The starting design was a nanobody (VHH) of 117 residues, and it had no well-defined placement on its target, an anti-sigma factor antagonist from Phycisphaerae. All structures and binding changes described here were predicted by computation, and none was observed in an experiment.

Target sequence: MEVKEEQLNGHPVIAPQGDVDLGNSKDLQYHLRQSLNKKPKQLVVDLGGVPYMDSSGVATLVEAMQVSRRSGVSLVLCAMTPRVKSIFEIARLDKVFRIVDSRDQITNA

Starting nanobody: QLQLVESGGGLVQAGGSMRLSCAASGFVPHLERGWHRQAPGKQRELVAKIIRSFTDVDDSVKGRFTISRDNTKNTVYLQMNSLKVEDTAVYYCAALSVRRGVETRYWGQGTQVTVSS

Co-folded model of the target and the binder:
Amino acid sequence: MEVKEEQLNGHPVIAPQGDVDLGNSKDLQYHLRQSLNKKPKQLVVDLGGVPYMDSSGVATLVEAMQVSRRSGVSLVLCAMTPRVKSIFEIARLDKVFRIVDSRDQITNA
Amino acid sequence: QLQLVESGGGLVQAGGSMRLSCAASGFVPHLERGWHRQAPGKQRELVAKIIRSFTDVDDSVKGRFTISRDNTKNTVYLQMNSLKVEDTAVYYCAALSVRRGVETRYWGQGTQVTVSS
């Protein structure tokens, strides 16, 4: 799968493109682990390019969140589509993650 | 397709312990495994859930109940300690799968847990 790697005010941004499912969630996992291993202060996952995500994709993000907590990295999800947001709400994960509407809300000003 | 088989329920004295088991057979990628309970005259409520290694336990049983899994047996456990009469309920094993825009929750048949004073 295509995963865009960017920077936002010096913080890494991981932006997967396309649906995330069982066939490609390991690729997303690999990119997240690489970024988390560098122990940035913050890692942003921009989901604006993800129209749909199944349970394998969601579980991959849950795993990344656990790694971030152990590593002292602030993990932020942004730009979720309504479909993806609904999946997080059904699994009661909307209170577990820091979720913002867009990248603009991640900066301090 | 996915079948959940519960075991371990029964009668226990208040203050006692009990361990419920839920074996899954068949293959469906699933996000969440968990336990729900339904006391007489009440709605079914979530007790605990597990997603890979992440666990979340309802506040009413936090510190007393623990959820865990054995991936080699595809089995999820609910360890219940310091049981109270109000824990009396039918306990249901559950799995949540989200695939191609469809959310499917699978249920076991339920196992009765009765806590006597």

Residues were numbered sequentially along each chain, without an antibody numbering scheme. Each variant was compared with the best design so far, called the reference.

The first variant, K49E+F54L, reversed a charge and replaced an aromatic ring in the binder's CDR2, where neither Lys49 nor Phe54 had assignable contacts. Predicted affinity decreased, and the starting design remained the reference. The variant's placement was also uncertain, so no contact could explain the result.

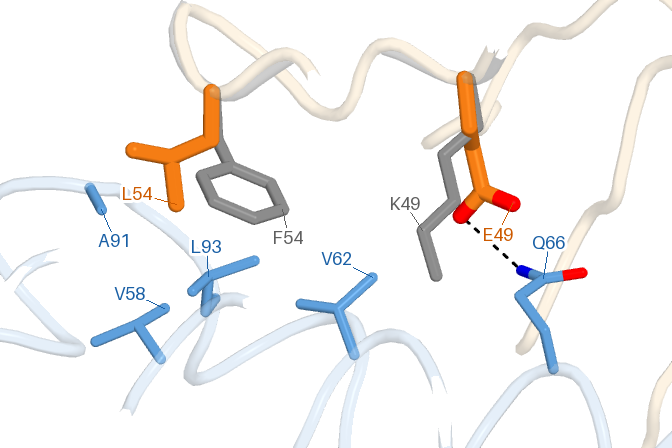
K49E+F54L near target Val58, Val62, Gln66, Ala91 and Leu93, with the old binder laid onto the new pose, old side chains in gray, new ones in orange and target residues in blue. Dashes in these pictures mark polar contacts in a single prediction; the text counts only contacts that most of the models share.

H30L put leucine in place of His30 in CDR1, another residue without known partners. The edit was expected to enhance affinity and was carried forward. The nanobody now took up a defined position against a largely helical face of the target. Leu30 itself only grazed target Ser55, too little contact to account for the gain directly.

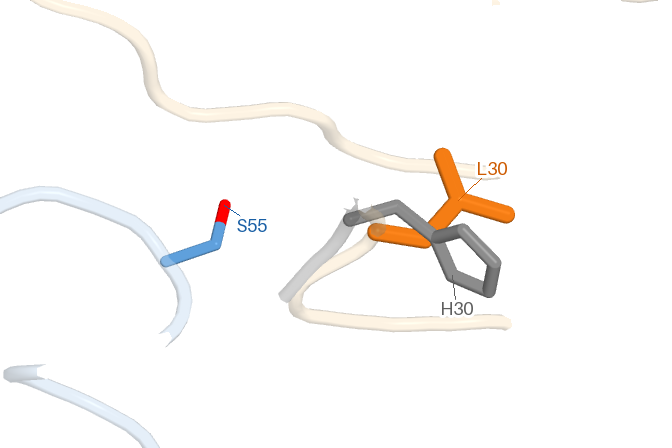
H30L beside target Ser55.

F54T shortened binder Phe54, whose ring lay against target Val62, Met65, Gln66 and Val96 while its backbone hydrogen-bonded to Gln66. This variant was expected to be a much weaker binder, and it could no longer be placed reliably. A small, polar threonine probably could not cover that broad, mostly hydrophobic patch.

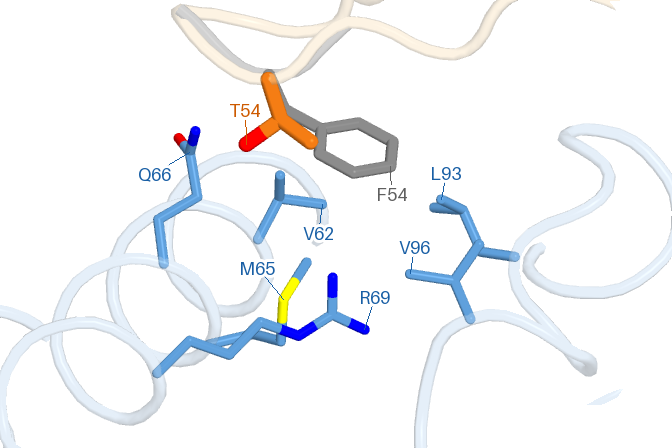
F54T laid onto the earlier design's pose, among target Val62, Met65, Gln66, Leu93 and Val96.

In CDR3, V98Y enlarged Val98, which rested against target Asp54 and Ile87 and used its backbone to hydrogen-bond with target Ser55, including a main-chain pairing. Predicted affinity decreased sharply. No dependable pose remained. Backbone pairing holds two chains close together, which may have left too little room for a tyrosine ring.

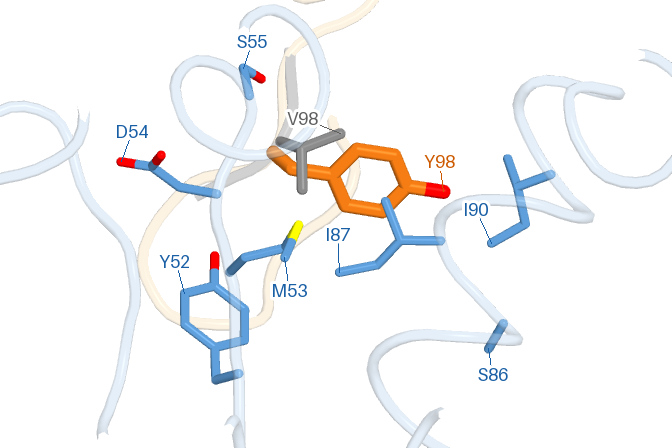
V98Y with target Tyr52, Asp54, Ser55, Ile87 and Ile90.

R52Y+V98I lengthened the same valine by one carbon and replaced binder Arg52, which lay along target Ala59 and Glu63 and formed a salt bridge with the glutamate. The pair was expected to reduce affinity greatly, and it left the binding mode unresolved. Loss of the charge pair, crowding at position 98 or both could have been responsible.

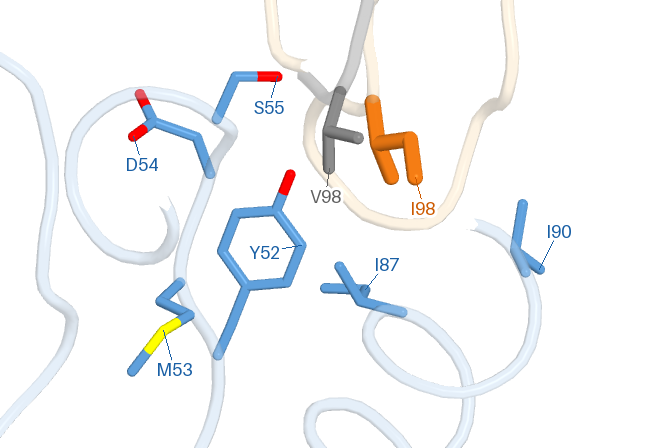
V98I with target Met53, Asp54, Ser55 and Ile87.

R52N+G101R exchanged that salt-bridging arginine for asparagine and put an arginine at binder Gly101, which had only brushed target Tyr52. Predicted affinity decreased. Arg101 gained a salt bridge to target Asp19, along with packing and a backbone hydrogen bond to Tyr52, but it sat near the like charge of target Arg83. Asn52 scarcely reached target Ala59 and had no contact with Glu63. Backbone hydrogen bonds also disappeared from binder Phe54 to target Gln66 and from binder Arg99 and Arg100 to target Tyr52. These losses and the possible repulsion seemed to outweigh the new charge pair.

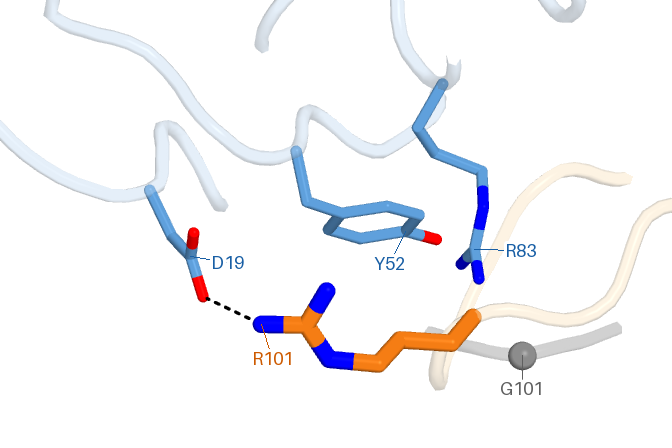
G101R with target Asp19, Tyr52 and Arg83.

I51T+R100Q altered both CDR2 and CDR3. Binder Ile51 had nestled against target Ala59, Val62 and Leu93. Binder Arg100 had formed a salt bridge with target Asp19 and met target Tyr52 through packing and a backbone hydrogen bond. A large decrease in predicted affinity followed, and the placement became uncertain. A hydroxyl among hydrophobic side chains and a missing charge were both plausible costs, which this variant could not separate.

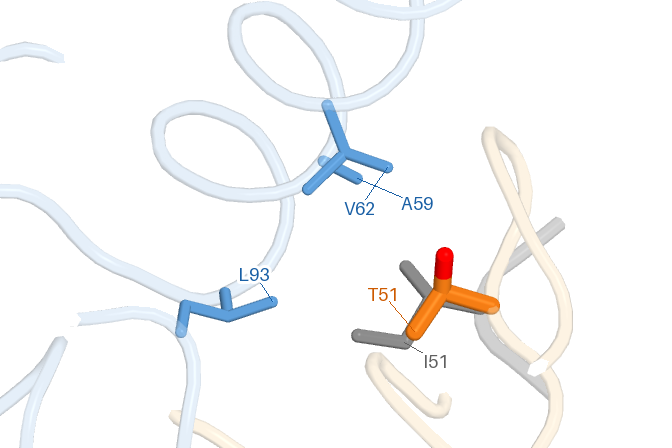
I51T laid onto the earlier design's pose, beside target Ala59, Val62 and Leu93.

V98K introduced a long, charged side chain at the binder valine that adjoined target Asp54, Ser55 and Ile87. It was expected to reduce affinity severely, and no trustworthy pose emerged. The nearby aspartate apparently could not compensate for placing lysine against Ile87. Together with the tyrosine result, this suggested a site suited to a compact, nonpolar residue.

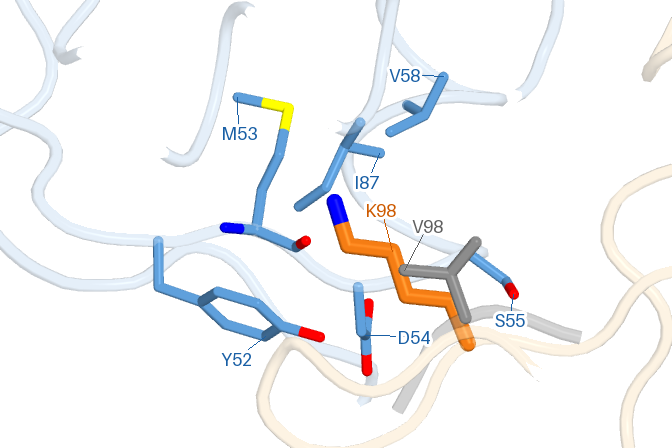
V98K laid onto the earlier design's pose, near target Asp54, Ser55, Val58 and Ile87.

E103P replaced Glu103 in CDR3, which leaned on target Ile90. Predicted affinity increased greatly, and the design carrying H30L+E103P became the reference. Pro103 lay against the same isoleucine, while binder Arg99 and Arg100 lost their backbone hydrogen bonds to target Tyr52, so new partners did not explain the gain. A nonpolar ring probably suited Ile90 better than a carboxylate did. Proline also restricts backbone motion and may have held the loop in a shape favorable for binding.

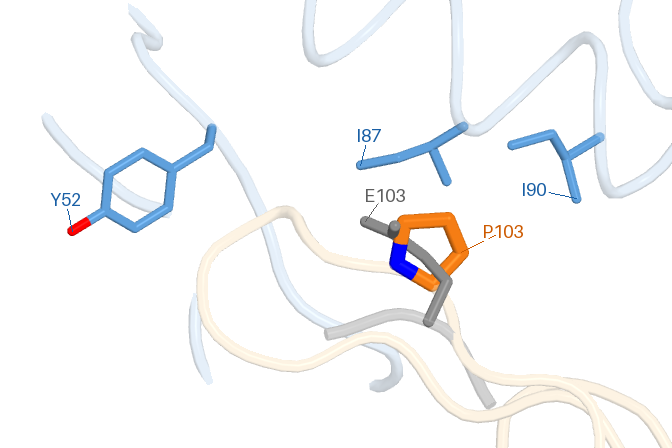
E103P with target Tyr52, Ile87 and Ile90.

R100W put a large aromatic group at binder Arg100, which in this reference simply lay against target Tyr52. The variant was expected to be a weaker binder. Trp100 met the same tyrosine and found no further partner. The contacts gave no clear reason, although a flexible, charged side chain may have been easier to accommodate beside this target loop.

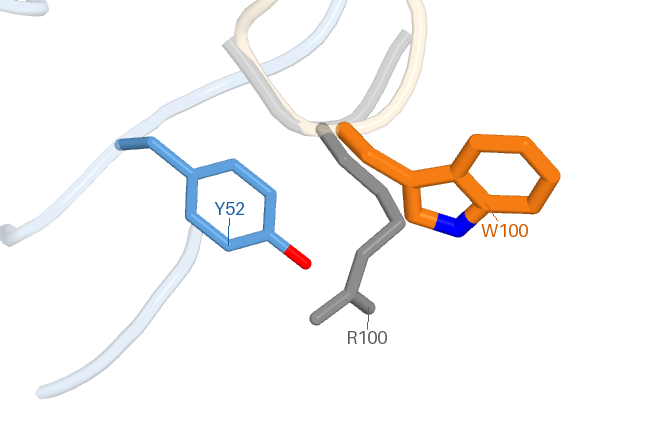
R100W beside target Tyr52.

K49N+F54L changed binder Lys49, which hydrogen-bonded to the backbone of target Ala91, and Phe54, which still covered target Val62, Met65, Gln66 and Val96. Predicted affinity was about the same, and the reference was kept. Asn49 only skimmed target Arg92, and Leu54 retained the hydrophobic partners but not Gln66. Binder Asp56 gained a salt bridge to Arg92, whereas binder Ile51 and Arg52 lost packing against target Ala59 and Glu63, respectively. Gains and losses may have balanced. Leucine seemed tolerable at position 54, which cast some suspicion on Glu49 in the first variant, though the backgrounds differed.

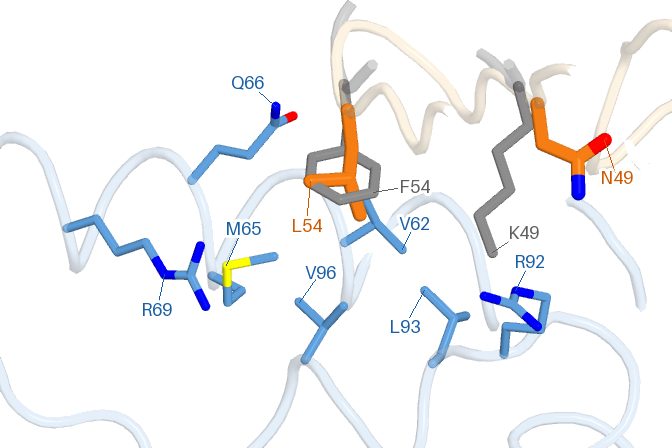
K49N+F54L with target Val62, Met65, Gln66, Arg92 and Val96.

L30I+S53G altered binder Leu30, in marginal contact with target Ser55, and removed the side chain of Ser53, which hydrogen-bonded to target Gln66. The pair was expected to leave affinity essentially unchanged and was not adopted. Ile30 remained peripheral, and binder Ile51 lost its packing against target Ala59. Gly53 bonded to Gln66 through its backbone, perhaps making up for the missing hydroxyl.

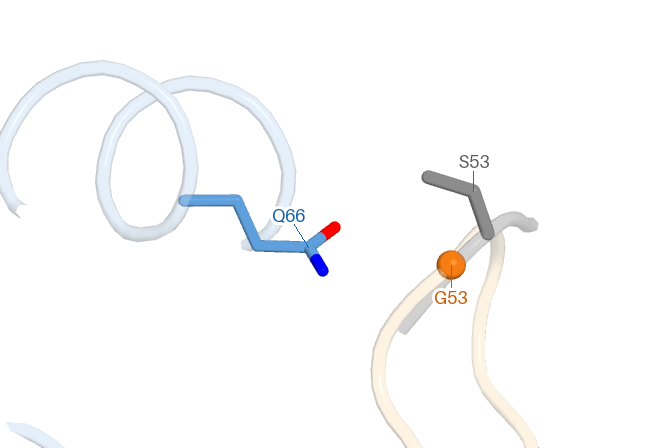
S53G beside target Gln66.

L30E+F54W placed a charge at the lightly engaged Leu30 and a larger ring at Phe54, over the patch around target Val62 and Met65. This variant was expected to be a stronger binder, and both edits entered the reference. Trp54 kept all of phenylalanine's packing partners and also reached target Leu93, while Glu30 still only grazed target Ser55. Wider hydrophobic coverage was a plausible explanation, but neither edit was tested alone.

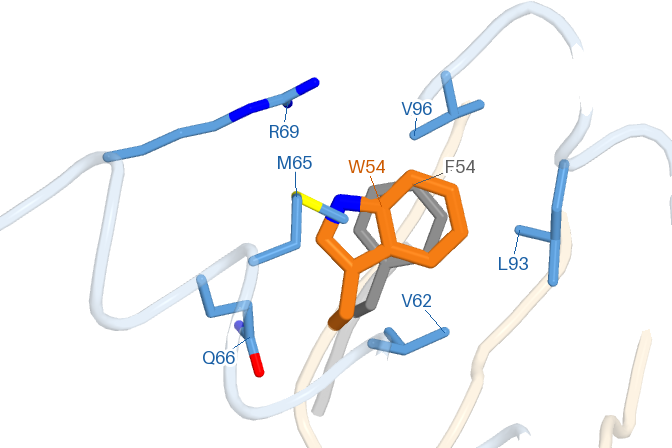
F54W among target Val62, Met65, Gln66, Leu93 and Val96.

L31T made Leu31 in CDR1 smaller and more polar. The leucine had rested on target Ser55, Val58 and Ala59, with a backbone hydrogen bond to Ser55. Predicted affinity hardly moved, and leucine was retained. Thr31 kept only faint contact with Ser55, binder Pro29 lost its backbone bond to that serine, and binder Leu46 no longer packed against target Arg92. Binder Glu30, however, settled against target Ser55, Ser56 and Ala59, suggesting that a neighbor in the loop could compensate.

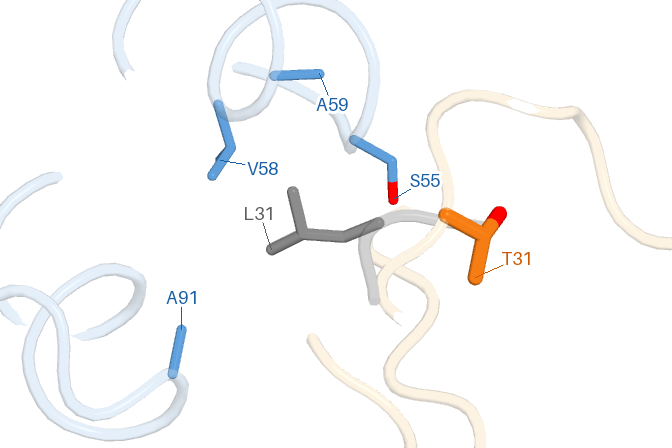
L31T with target Ser55, Val58, Ala59 and Ala91.

R52Y+L96V replaced binder Arg52, which touched target Ala59 and paired with Glu63, and shortened Leu96, which sat against target Ile90 and Ala91. Predicted affinity decreased steeply, and the nanobody had no settled position. Every variant lacking Arg52 had fared worse, consistent with a valuable salt bridge. Each had also carried a second edit, however, and here the shorter reach of valine could have contributed.

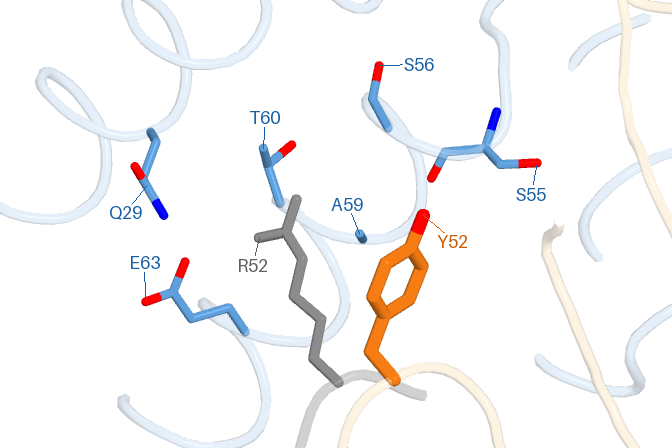
R52Y with target Gln29, Ser56, Ala59, Thr60 and Glu63.

L31I+S53L moved the side-chain branch of binder Leu31, next to target Ser55, Val58 and Ala59, and put a hydrophobic group at Ser53, the partner of target Gln66. The result was expected to be a far weaker binder. Ile31 still met Ser55 and Val58 but lost Ala59 and the backbone hydrogen bond, while Leu53 bonded to Gln66 through its backbone. Because Thr31 and Gly53 had been tolerated, these changes did not readily explain so large an effect. Added bulk at position 53 or an uncompensated poor fit at 31 remained possible.

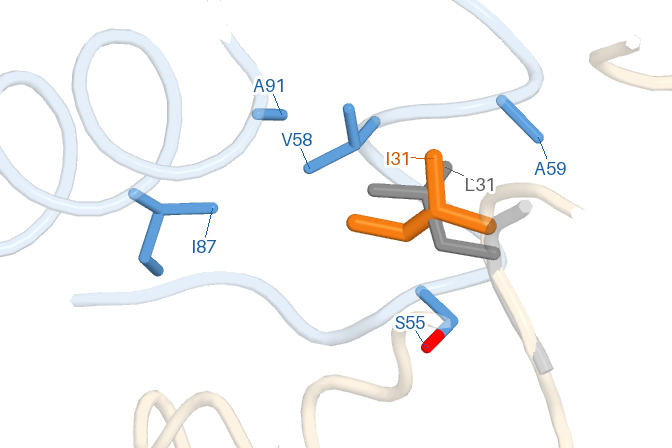
L31I with target Ser55, Val58, Ala59, Ile87 and Ala91.

P29A removed the ring of binder Pro29, whose backbone hydrogen-bonded to target Ser55. There was no appreciable change in predicted affinity, and proline stayed. Ala29 made the same bond, as seemed reasonable for a contact that did not involve the side chain.

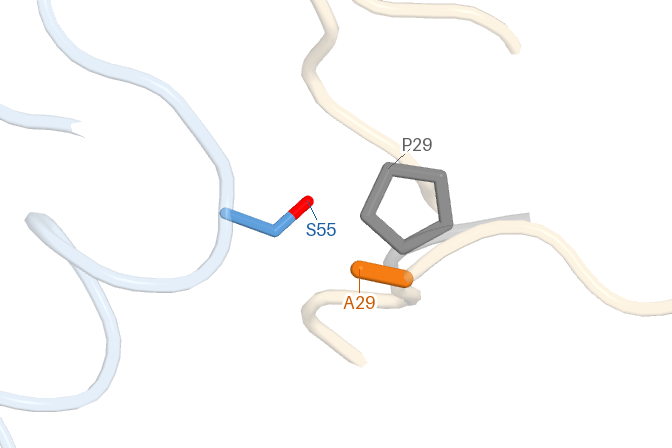
P29A beside target Ser55.

The best design overall carried H30E+F54W+E103P relative to the start, with position 30 having passed through leucine. It was expected to be a much stronger binder than the starting nanobody, and its interface was predicted with confidence.

Final nanobody: QLQLVESGGGLVQAGGSMRLSCAASGFVPELERGWHRQAPGKQRELVAKIIRSWTDVDDSVKGRFTISRDNTKNTVYLQMNSLKVEDTAVYYCAALSVRRGVPTRYWGQGTQVTVSS

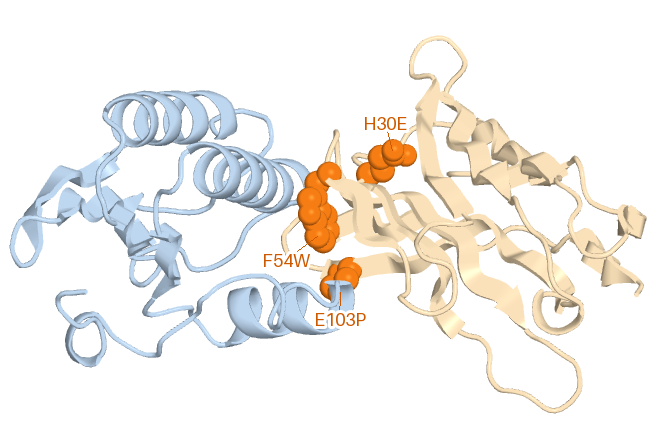
The whole final complex, with the target in pale blue, the binder in pale orange and the side chains of H30E+F54W+E103P as orange spheres.

Taken together, the predictions favored hydrophobic coverage of the target's helices, bordered by polar contacts. In CDR2, that meant a large nonpolar residue at binder position 54, tryptophan in the best design, over target Val62, Met65, Leu93 and Val96, with binder Ile51 alongside. They also favored keeping binder Arg52 opposite target Glu63 and a small residue at position 53 near target Gln66, although the evidence for positions 51 to 53 came only from paired edits.

In CDR3, single edits gave clearer predicted preferences: compact Val98 against target Ile87 with its backbone paired to Ser55, proline over glutamate at position 103 against target Ile90, and arginine over tryptophan at 100 beside target Tyr52. Binder Leu46 and Leu96 added packing along target Ile90 to Arg92, and binder Lys49 and Arg105 hydrogen-bonded to the backbone of that stretch. CDR1 met the target around Ser55 and allowed more variety, particularly at positions 29 and 30. The predictions argued most directly against a small polar residue at binder position 54 and a bulky or charged one at 98, and more tentatively against making position 51 polar, removing the charge at 52 or combining Ile31 with Leu53.